# Fitting a helical minibinder to a HicB-like antitoxin

This site poses a problem of mixed chemistry: aromatic and aliphatic side chains, which favor burial, lie among acidic groups, which need water or polar partners. The target is a HicB-like antitoxin domain-containing protein from Alicyclobacillaceae, and the binder is a 73-residue design with two helices.

Target: MAMKSKKTTDEKFGSDLPDSYFYPAIFTFGEDGVSVEFPDLDGCFTGGSDVQEAHRLAEDVLAGYLSILEEEGRPIPKPSVGKRFDLQENQEAVLVRAWMPPYRENYRTRAVKKTVTLPSWLKKAAEERHINFSRVLQEALMKQLGITVKSGSSDSEDWIE

Starting binder: NEFALELLERFMERAVQLAEKAAERFKKKMKKAKSEKEKKKLAKKFRKKMRRYFKAYQTIEALYLRIRRREQQ

Structure prediction before any mutation:
Amino acid sequence: MAMKSKKTTDEKFGSDLPDSYFYPAIFTFGEDGVSVEFPDLDGCFTGGSDVQEAHRLAEDVLAGYLSILEEEGRPIPKPSVGKRFDLQENQEAVLVRAWMPPYRENYRTRAVKKTVTLPSWLKKAAEERHINFSRVLQEALMKQLGITVKSGSSDSEDWIE
Amino acid sequence: NEFALELLERFMERAVQLAEKAAERFKKKMKKAKSEKEKKKLAKKFRKKMRRYFKAYQTIEALYLRIRRREQQ
Repeated sequence: MAMKSKKTTDEKFGSDLPDSYFYPAIFTFGEDGVSVEFPDLDGCFTGGSDVQEAHRLAEDVLAGYLSILEEEGRPIPKPSVGKRFDLQENQEAVLVRAWMPPYRENYRTRAVKKTVTLPSWLKKAAEERHINFSRVLQEALMKQLGITVKSGSSDSEDWIE
Repeated sequence: NEFALELLERFMERAVQLAEKAAERFKKKMKKAKSEKEKKKLAKKFRKKMRRYFKAYQTIEALYLRIRRREQQ
């Protein structure tokens, strides 16, 4: 029954969701800008003042829409890749990539409670020094996962915001 | 989930912005139209576009309301 997997036999220890999705979008060029809709995704629609903005917003709405389907456990519609669409003269079929990790990370970085067990002496020592357990745990987990946060402009902490 | 609600609000707002822009353009074209035949053609085209925007908005709104209700339980 592993027909969707593209041939990965099983990612027993990896992600069970792909990092990217690719869906065709129909860009409609008009005098009032560019609208974008995804024929495979009901209600997945956006637009911009020009093609550059419309494409950026298309990536955003696609990844956002799919992240909601993932979070809700709803089926992900199959993309119509390679399909020939009946396009009007002012339309273009564009394959749009959704890069999913940032959207999934936002679900995960919302503060949630996690109960952990520590040796009594360690808990007491850390509390006496006023150590923030959550911050230490986050930093350690990020380091083990190879995740770093960098600001291109300064040493300010973007994570605080 | 508040992140999901924020995404859906943003998508609904974008749909409204697109509809408002289309309505502004429609008004300008109607003022320039010189015949009733041209006016009817413009109105028909505008209604078709607004139906597509409204359908997309309704789909997203239904998902938004369903998630918001669960978050309030």

All structures and binding effects here are model predictions, and experiments might show otherwise. Each variant is made from, and compared with, the best design so far. Substitutions are always in the binder, and three-letter names denote target residues unless marked as the binder's.

## Glutamate 6 to methionine, lysine 39 to alanine, tyrosine 53 to leucine

Q: Positions 6 and 39 have no steady target contact, while the binder's Tyr53 rests on Phe45. How does this variant fare?

A: The predicted loss is large. Methionine reaches Val149 and leucine still meets Phe45, but the binder's Lys49 loses its salt bridge to Asp32. No single substitution can be blamed.

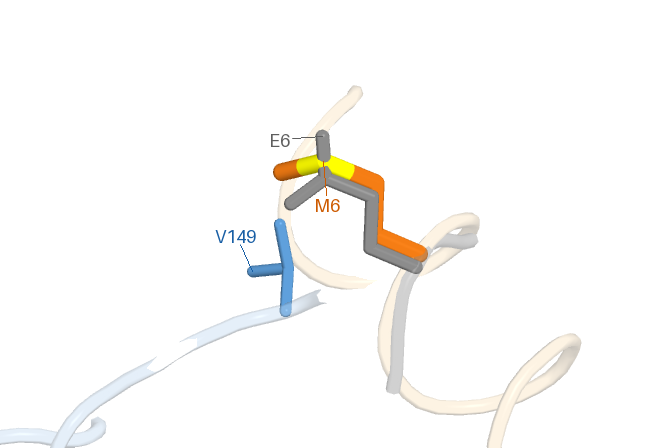
Glutamate 6 to methionine near Val149, with the old side chain gray, the new one orange and target residues blue. These views use one predicted model apiece and draw its polar contacts as dashes; only those that persist from model to model count as bonds in the text.

## Lysine 21 to arginine, alanine 22 to serine

Q: The lysine lies against Asp32, which the alanine only grazes. What happens beside this acidic loop?

A: The predicted effect is positive, and both substitutions are carried forward. Arginine hydrogen-bonds to the Asp32 backbone and touches Ser49, while serine also hydrogen-bonds to Asp32. Together they probably anchor the first helix to the loop.

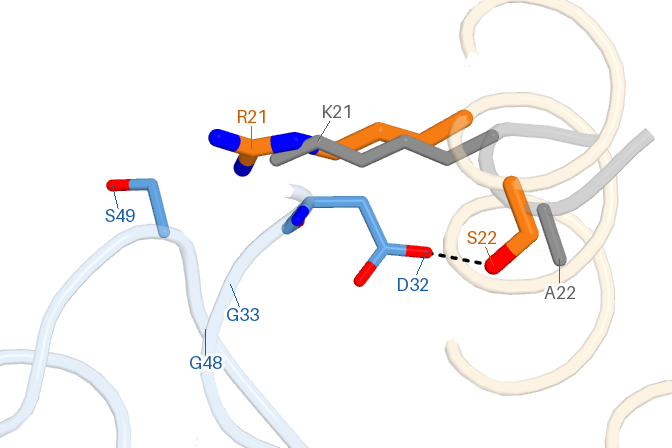
Lysine 21 to arginine and alanine 22 to serine, with Asp32 and Ser49.

## Glutamate 6 to lysine, threonine 59 to phenylalanine

Q: The glutamate now pairs with Arg110, and the threonine sits on Asp42 and Gly43. What do a charge reversal and a ring do?

A: The variant underperforms badly in silico. Phenylalanine adds Tyr65, but lysine finds no steady partner, and the binder's Phe3 leaves Asn106 and Tyr107. The broken salt bridge or crowding by the ring could be responsible.

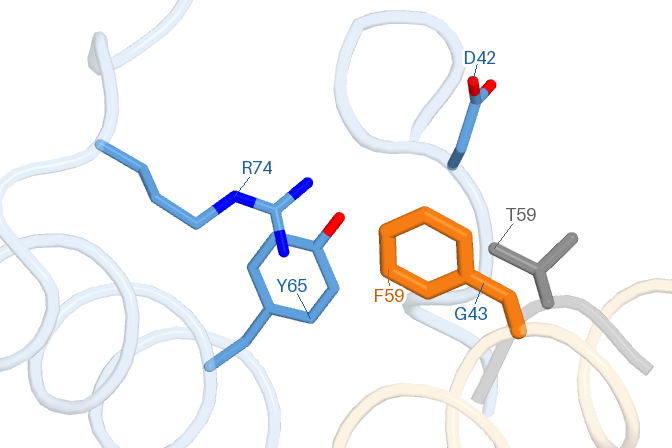
Threonine 59 to phenylalanine, with Asp42, Gly43 and Tyr65.

## Leucine 8 to phenylalanine, leucine 18 to glutamine, serine 22 to aspartate

Q: Position 8 touches Ile68, position 18 covers Phe45, Thr46 and Gly47, and position 22 hydrogen-bonds to Asp32. What is the result?

A: This is a far poorer predicted binder, with no reliable placement on the target. New contacts cannot be read, though aspartate could repel Asp32 and glutamine may suit the Phe45 surface poorly.

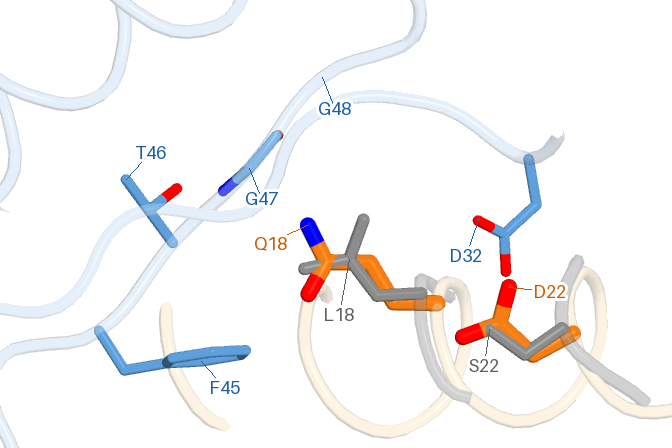
Leucine 18 to glutamine and serine 22 to aspartate, laid onto the earlier pose near Asp32 and Phe45.

## Leucine 8 to valine, arginine 10 to aspartate

Q: The leucine contacts Ile68, and the arginine forms a salt bridge with Asp60. How do shorter side chains compare?

A: The predicted effect is strongly negative. Valine scarcely reaches Ile68, and aspartate has no steady contact. Thinner packing and an acid near Asp60 probably both cost something.

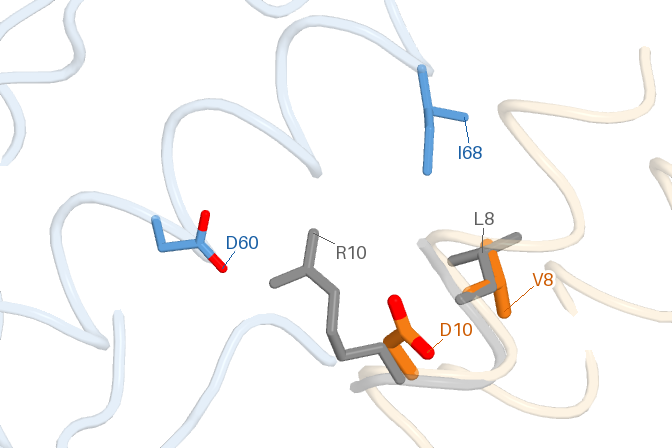
Arginine 10 to aspartate and leucine 8 to valine, with Asp60 and Ile68.

## Phenylalanine 3 to leucine, alanine 4 to isoleucine, arginine 52 to histidine

Q: The phenylalanine nestles among Tyr103, Asn106, Tyr107 and Arg110, the alanine touches Ile68 and Tyr107, and the arginine pairs with Glu37. What follows?

A: A large predicted loss follows. Leucine meets only Arg108, isoleucine trades Tyr107 for Glu71, and histidine makes a hydrogen bond in place of the salt bridge. The binder's Leu7 also loses Gly64 and Ile68, suggesting that this end of the helix sits less snugly.

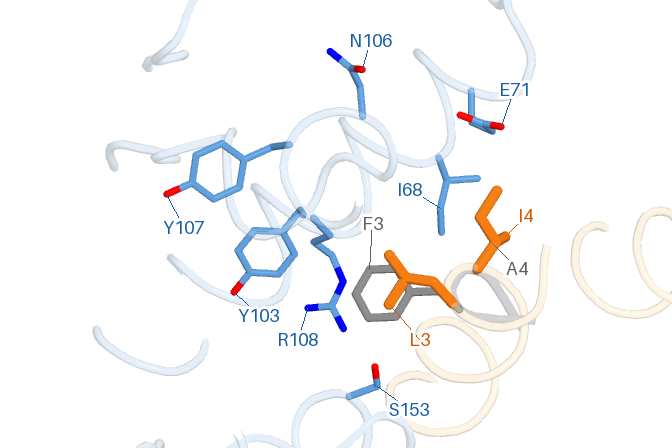
Phenylalanine 3 to leucine and alanine 4 to isoleucine, with Ile68, Tyr103 and Tyr107.

## Isoleucine 67 to valine, arginine 70 to lysine

Q: Both residues meet Glu72, the isoleucine by packing and the arginine through a salt bridge. Do conservative substitutions matter here?

A: The variant underperforms in silico, though less severely than the earlier losses. Lysine keeps the salt bridge, while valine only brushes Ile68 and Glu72, so reduced packing is a plausible cause.

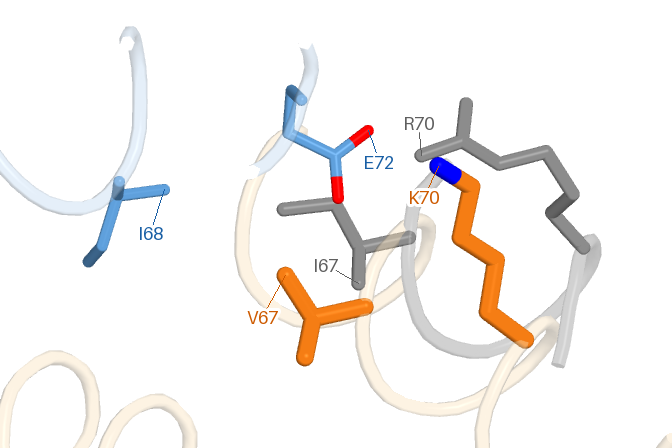
Isoleucine 67 to valine and arginine 70 to lysine, with Ile68 and Glu72.

## Arginine 21 to asparagine, lysine 49 to histidine

Q: The arginine touches Ser49 and bonds to the Asp32 backbone, while the lysine pairs with the Asp32 side chain. What changes?

A: The predicted loss is large, and the binder shifts. Neither new residue holds a steady contact, probably because both lack the reach and dependable positive charge of those they replace.

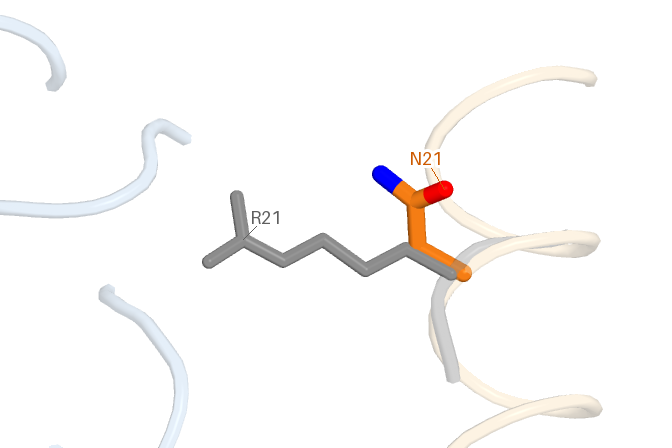
Arginine 21 to asparagine, with the old binder laid onto the new pose and no target residue near enough to draw.

## Leucine 8 to tyrosine, lysine 29 to leucine

Q: The leucine lies on Ile68, and the lysine pairs with Glu31. How does the variant compare?

A: It is a much poorer predicted binder. Tyrosine stays on Ile68, but the binder's Ala4 loses Tyr107, and the new leucine hardly touches Glu31. This variant alone cannot separate added bulk from lost charge.

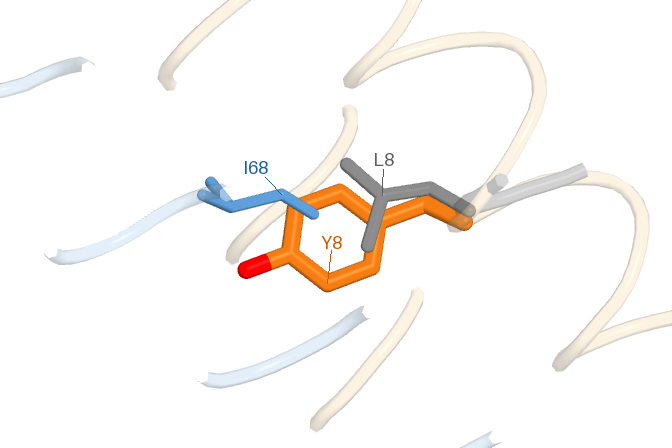
Leucine 8 to tyrosine, with Ile68.

## Glutamate 6 to phenylalanine, leucine 7 to tyrosine, lysine 29 to isoleucine

Q: The glutamate pairs with Arg110, the lysine with Glu31, and the leucine fits against Gly64, Ile68 and Tyr103. What does more bulk bring?

A: It brings a steep predicted loss and a shifted pose. Phenylalanine reaches Val149 and Lys150, and tyrosine gains Asn106, Tyr107 and Thr148 but leaves Gly64. Both salt bridges disappear, and the new contacts apparently cannot make up for the disruption.

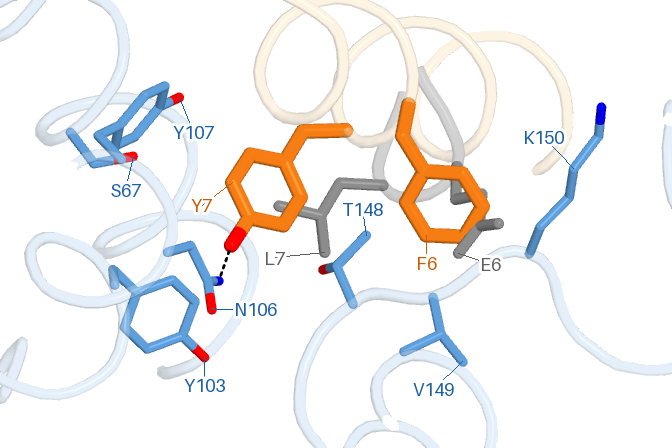
Leucine 7 to tyrosine and glutamate 6 to phenylalanine, with Tyr103, Asn106 and Val149.

## Alanine 4 to valine, leucine 7 to threonine, alanine 15 to proline

Q: Position 4 touches Ile68 and Tyr107, position 7 covers Gly64, Ile68 and Tyr103, and position 15 has no steady partner. What is the effect?

A: The predicted effect is sharply negative. Valine loses Tyr107, and threonine only skims Gly64 and Ile68. Proline meets Phe45, but it cannot donate a backbone hydrogen bond and may distort the helix.

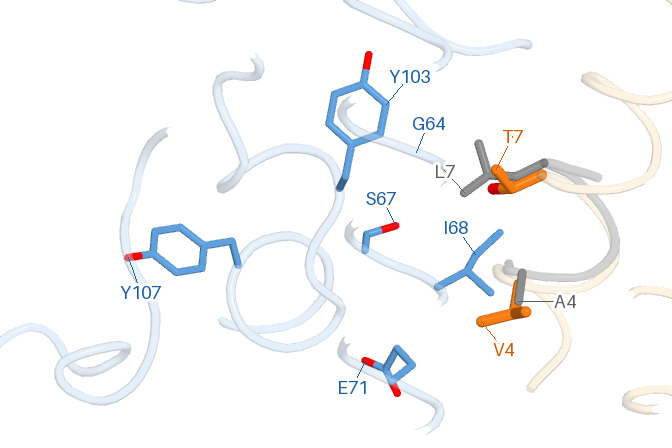
Leucine 7 to threonine and alanine 4 to valine, with Gly64, Ile68 and Tyr107.

## Glutamate 6 to glycine, arginine 10 to tyrosine

Q: These residues form salt bridges with Arg110 and Asp60, respectively. How do neutral replacements fare?

A: The variant underperforms heavily in silico, and the pose moves. Glycine has no steady contact, while tyrosine hydrogen-bonds to Thr46. As with aspartate at position 10, the Asp60 pairing is lost, which suggests that it helps position the helix.

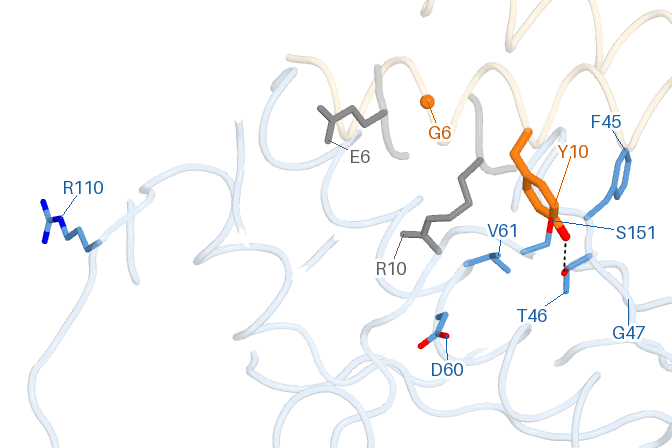
Arginine 10 to tyrosine and glutamate 6 to glycine, with Thr46, Asp60 and Arg110.

## Alanine 4 to glycine, phenylalanine 11 to leucine

Q: The alanine contacts Ile68 and Tyr107, and the phenylalanine covers Val61 and Gly64. What does trimming them do?

A: It produces a large predicted loss. Glycine barely reaches its neighbors, leucine moves to Tyr65, and the binder shifts, losing its salt bridge to Asp60. The ring may fill space over Gly64, which has no side chain, and glycine may also loosen the helix.

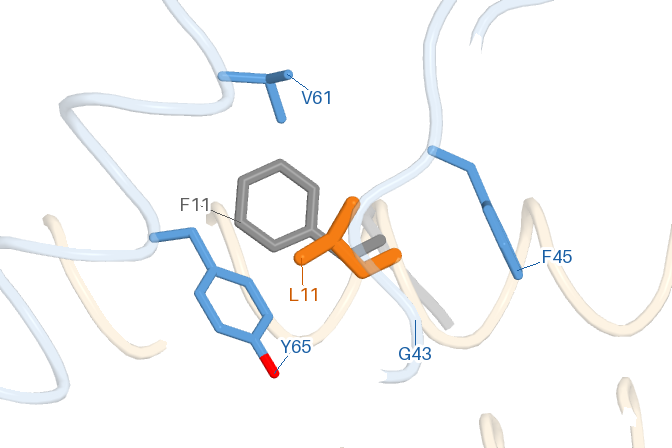
Phenylalanine 11 to leucine, with the old binder laid onto the new pose near Val61 and Tyr65.

## Phenylalanine 3 to proline, tyrosine 53 to leucine, alanine 56 to arginine

Q: Position 3 meets Tyr103, Asn106, Tyr107 and Arg110, while positions 53 and 56 rest on Phe45. How does this combination do?

A: It is a far poorer predicted binder. Arginine adds a salt bridge to Glu37 and leucine keeps Phe45, but proline loses Tyr103 and Asn106, and the binder's Ile60 leaves Tyr65. Lost packing may outweigh the added charge pair.

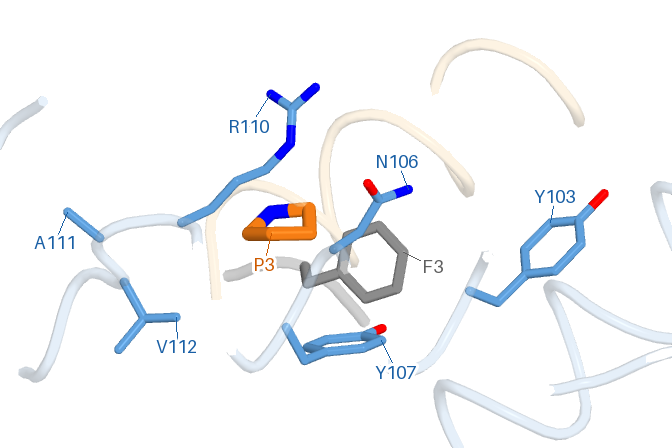
Phenylalanine 3 to proline, with Tyr103, Asn106, Tyr107 and Arg110.

## Phenylalanine 3 to tyrosine, lysine 29 to leucine

Q: The phenylalanine again starts among Tyr103, Asn106, Tyr107 and Arg110, and the lysine pairs with Glu31. What happens this time?

A: The predicted effect is about neutral, and the best design so far stays. Tyrosine loses Tyr103 but keeps the rest and hydrogen-bonds to Asn106, while leucine gives up the salt bridge. That bridge seems dispensable, which points to tyrosine 8 as the likelier problem in its earlier pairing with leucine 29.

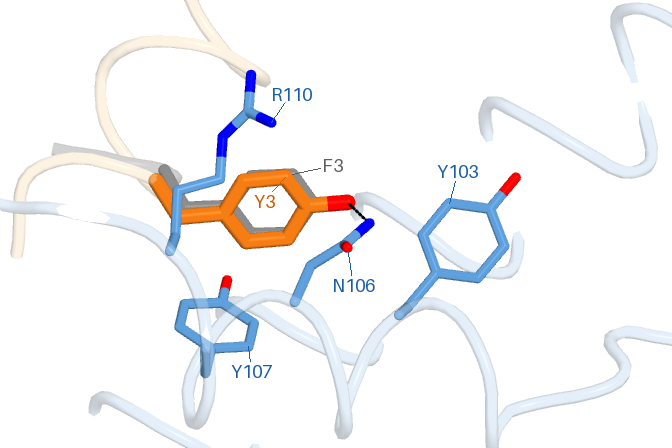
Phenylalanine 3 to tyrosine, with Tyr103, Asn106, Tyr107 and Arg110.

## Arginine 25 to valine, lysine 29 to arginine, threonine 59 to valine

Q: Positions 25 and 29 pair with Glu31, position 25 also touches Asp32, and position 59 sits on Asp42 and Gly43. What is the outcome?

A: The variant outperforms in silico, and all three substitutions are carried forward. Both valines keep the old packing, position 29 still pairs with Glu31, and the binder's Ala56 gains Gly43. A closer fit may offset the salt bridge lost at position 25, but the credit cannot be divided.

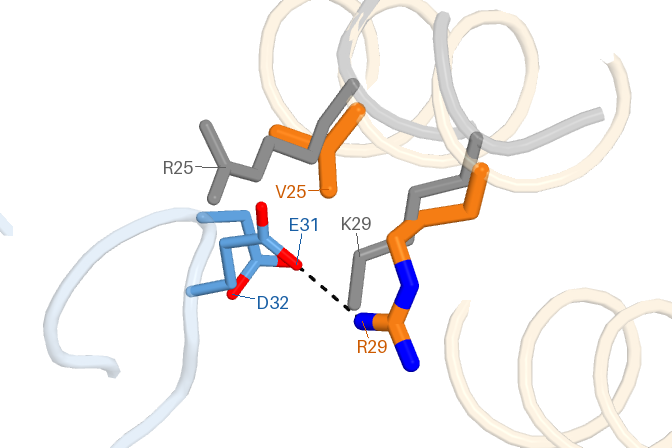
Arginine 25 to valine and lysine 29 to arginine, with Glu31 and Asp32.

## Lysine 49 to arginine, tyrosine 53 to tryptophan, isoleucine 67 to valine

Q: The lysine pairs with Asp32, the tyrosine lies on Phe45, and the isoleucine contacts Glu72. How do similar side chains fare?

A: The predicted loss is large. Arginine keeps the salt bridge, tryptophan adds Ser35, and valine again only brushes Ile68 and Glu72. These modest changes do not explain so steep a drop.

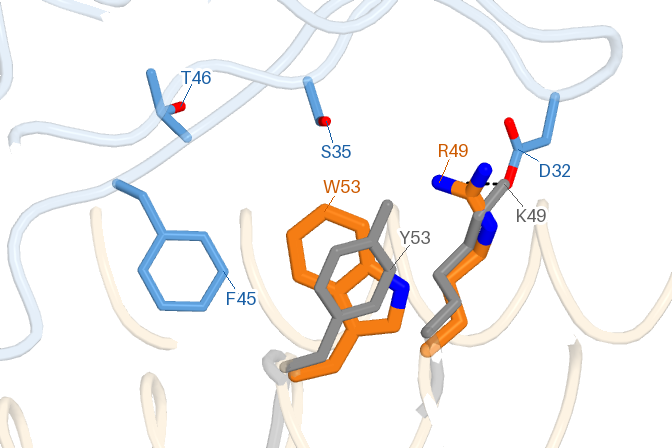
Tyrosine 53 to tryptophan and lysine 49 to arginine, with Asp32, Ser35 and Phe45.

## What this target wants

The best design overall carries Arg21, Ser22, Val25, Arg29 and Val59 in the binder. It is a better predicted binder than the start, with a confidently modelled interface.

Final binder: NEFALELLERFMERAVQLAERSAEVFKKRMKKAKSEKEKKKLAKKFRKKMRRYFKAYQVIEALYLRIRRREQQ

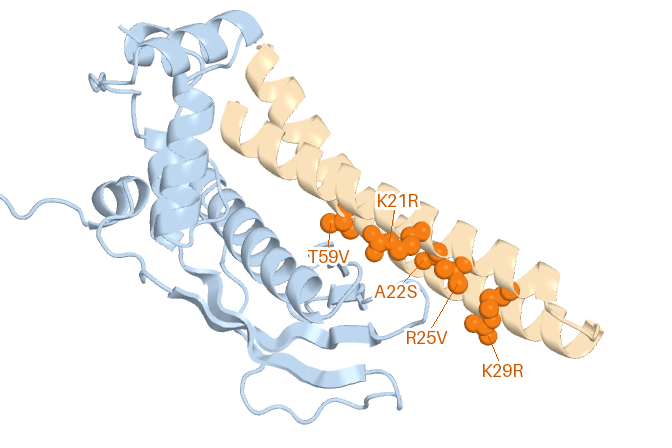
The final complex, with the target pale blue, the binder pale orange and side chains that differ from the start as orange spheres.

The predictions favor a closely fitted nonpolar face, although substitutions came in groups, so preferences at single positions are inferences. The binder needs an aromatic ring at position 3 near Tyr107, alanine at 4 and leucines at 7 and 8 around Ile68, and phenylalanine at 11 over Val61 and Gly64. Its Leu18, Tyr53 and Ala56 surround Phe45, its compact Val59 sits on Asp42 and Gly43, and its Ile67 reaches Glu72.

Around this face, the predictions favor long basic side chains at binder positions 10, 21, 49, 52 and 70, facing Asp60, Asp32, Glu37 and Glu72. Serine at 22 supplies a hydrogen bond to Asp32, and glutamate at 6 appears worth keeping. Positions 25 and 29 seem able to spare one positive charge.

The modelled losses argue against acids facing Asp32 or Asp60, proline or glycine in the first helix, bulky rings at 7, 8 or 59, and trimming the side chains that reach Ile68 and Glu72.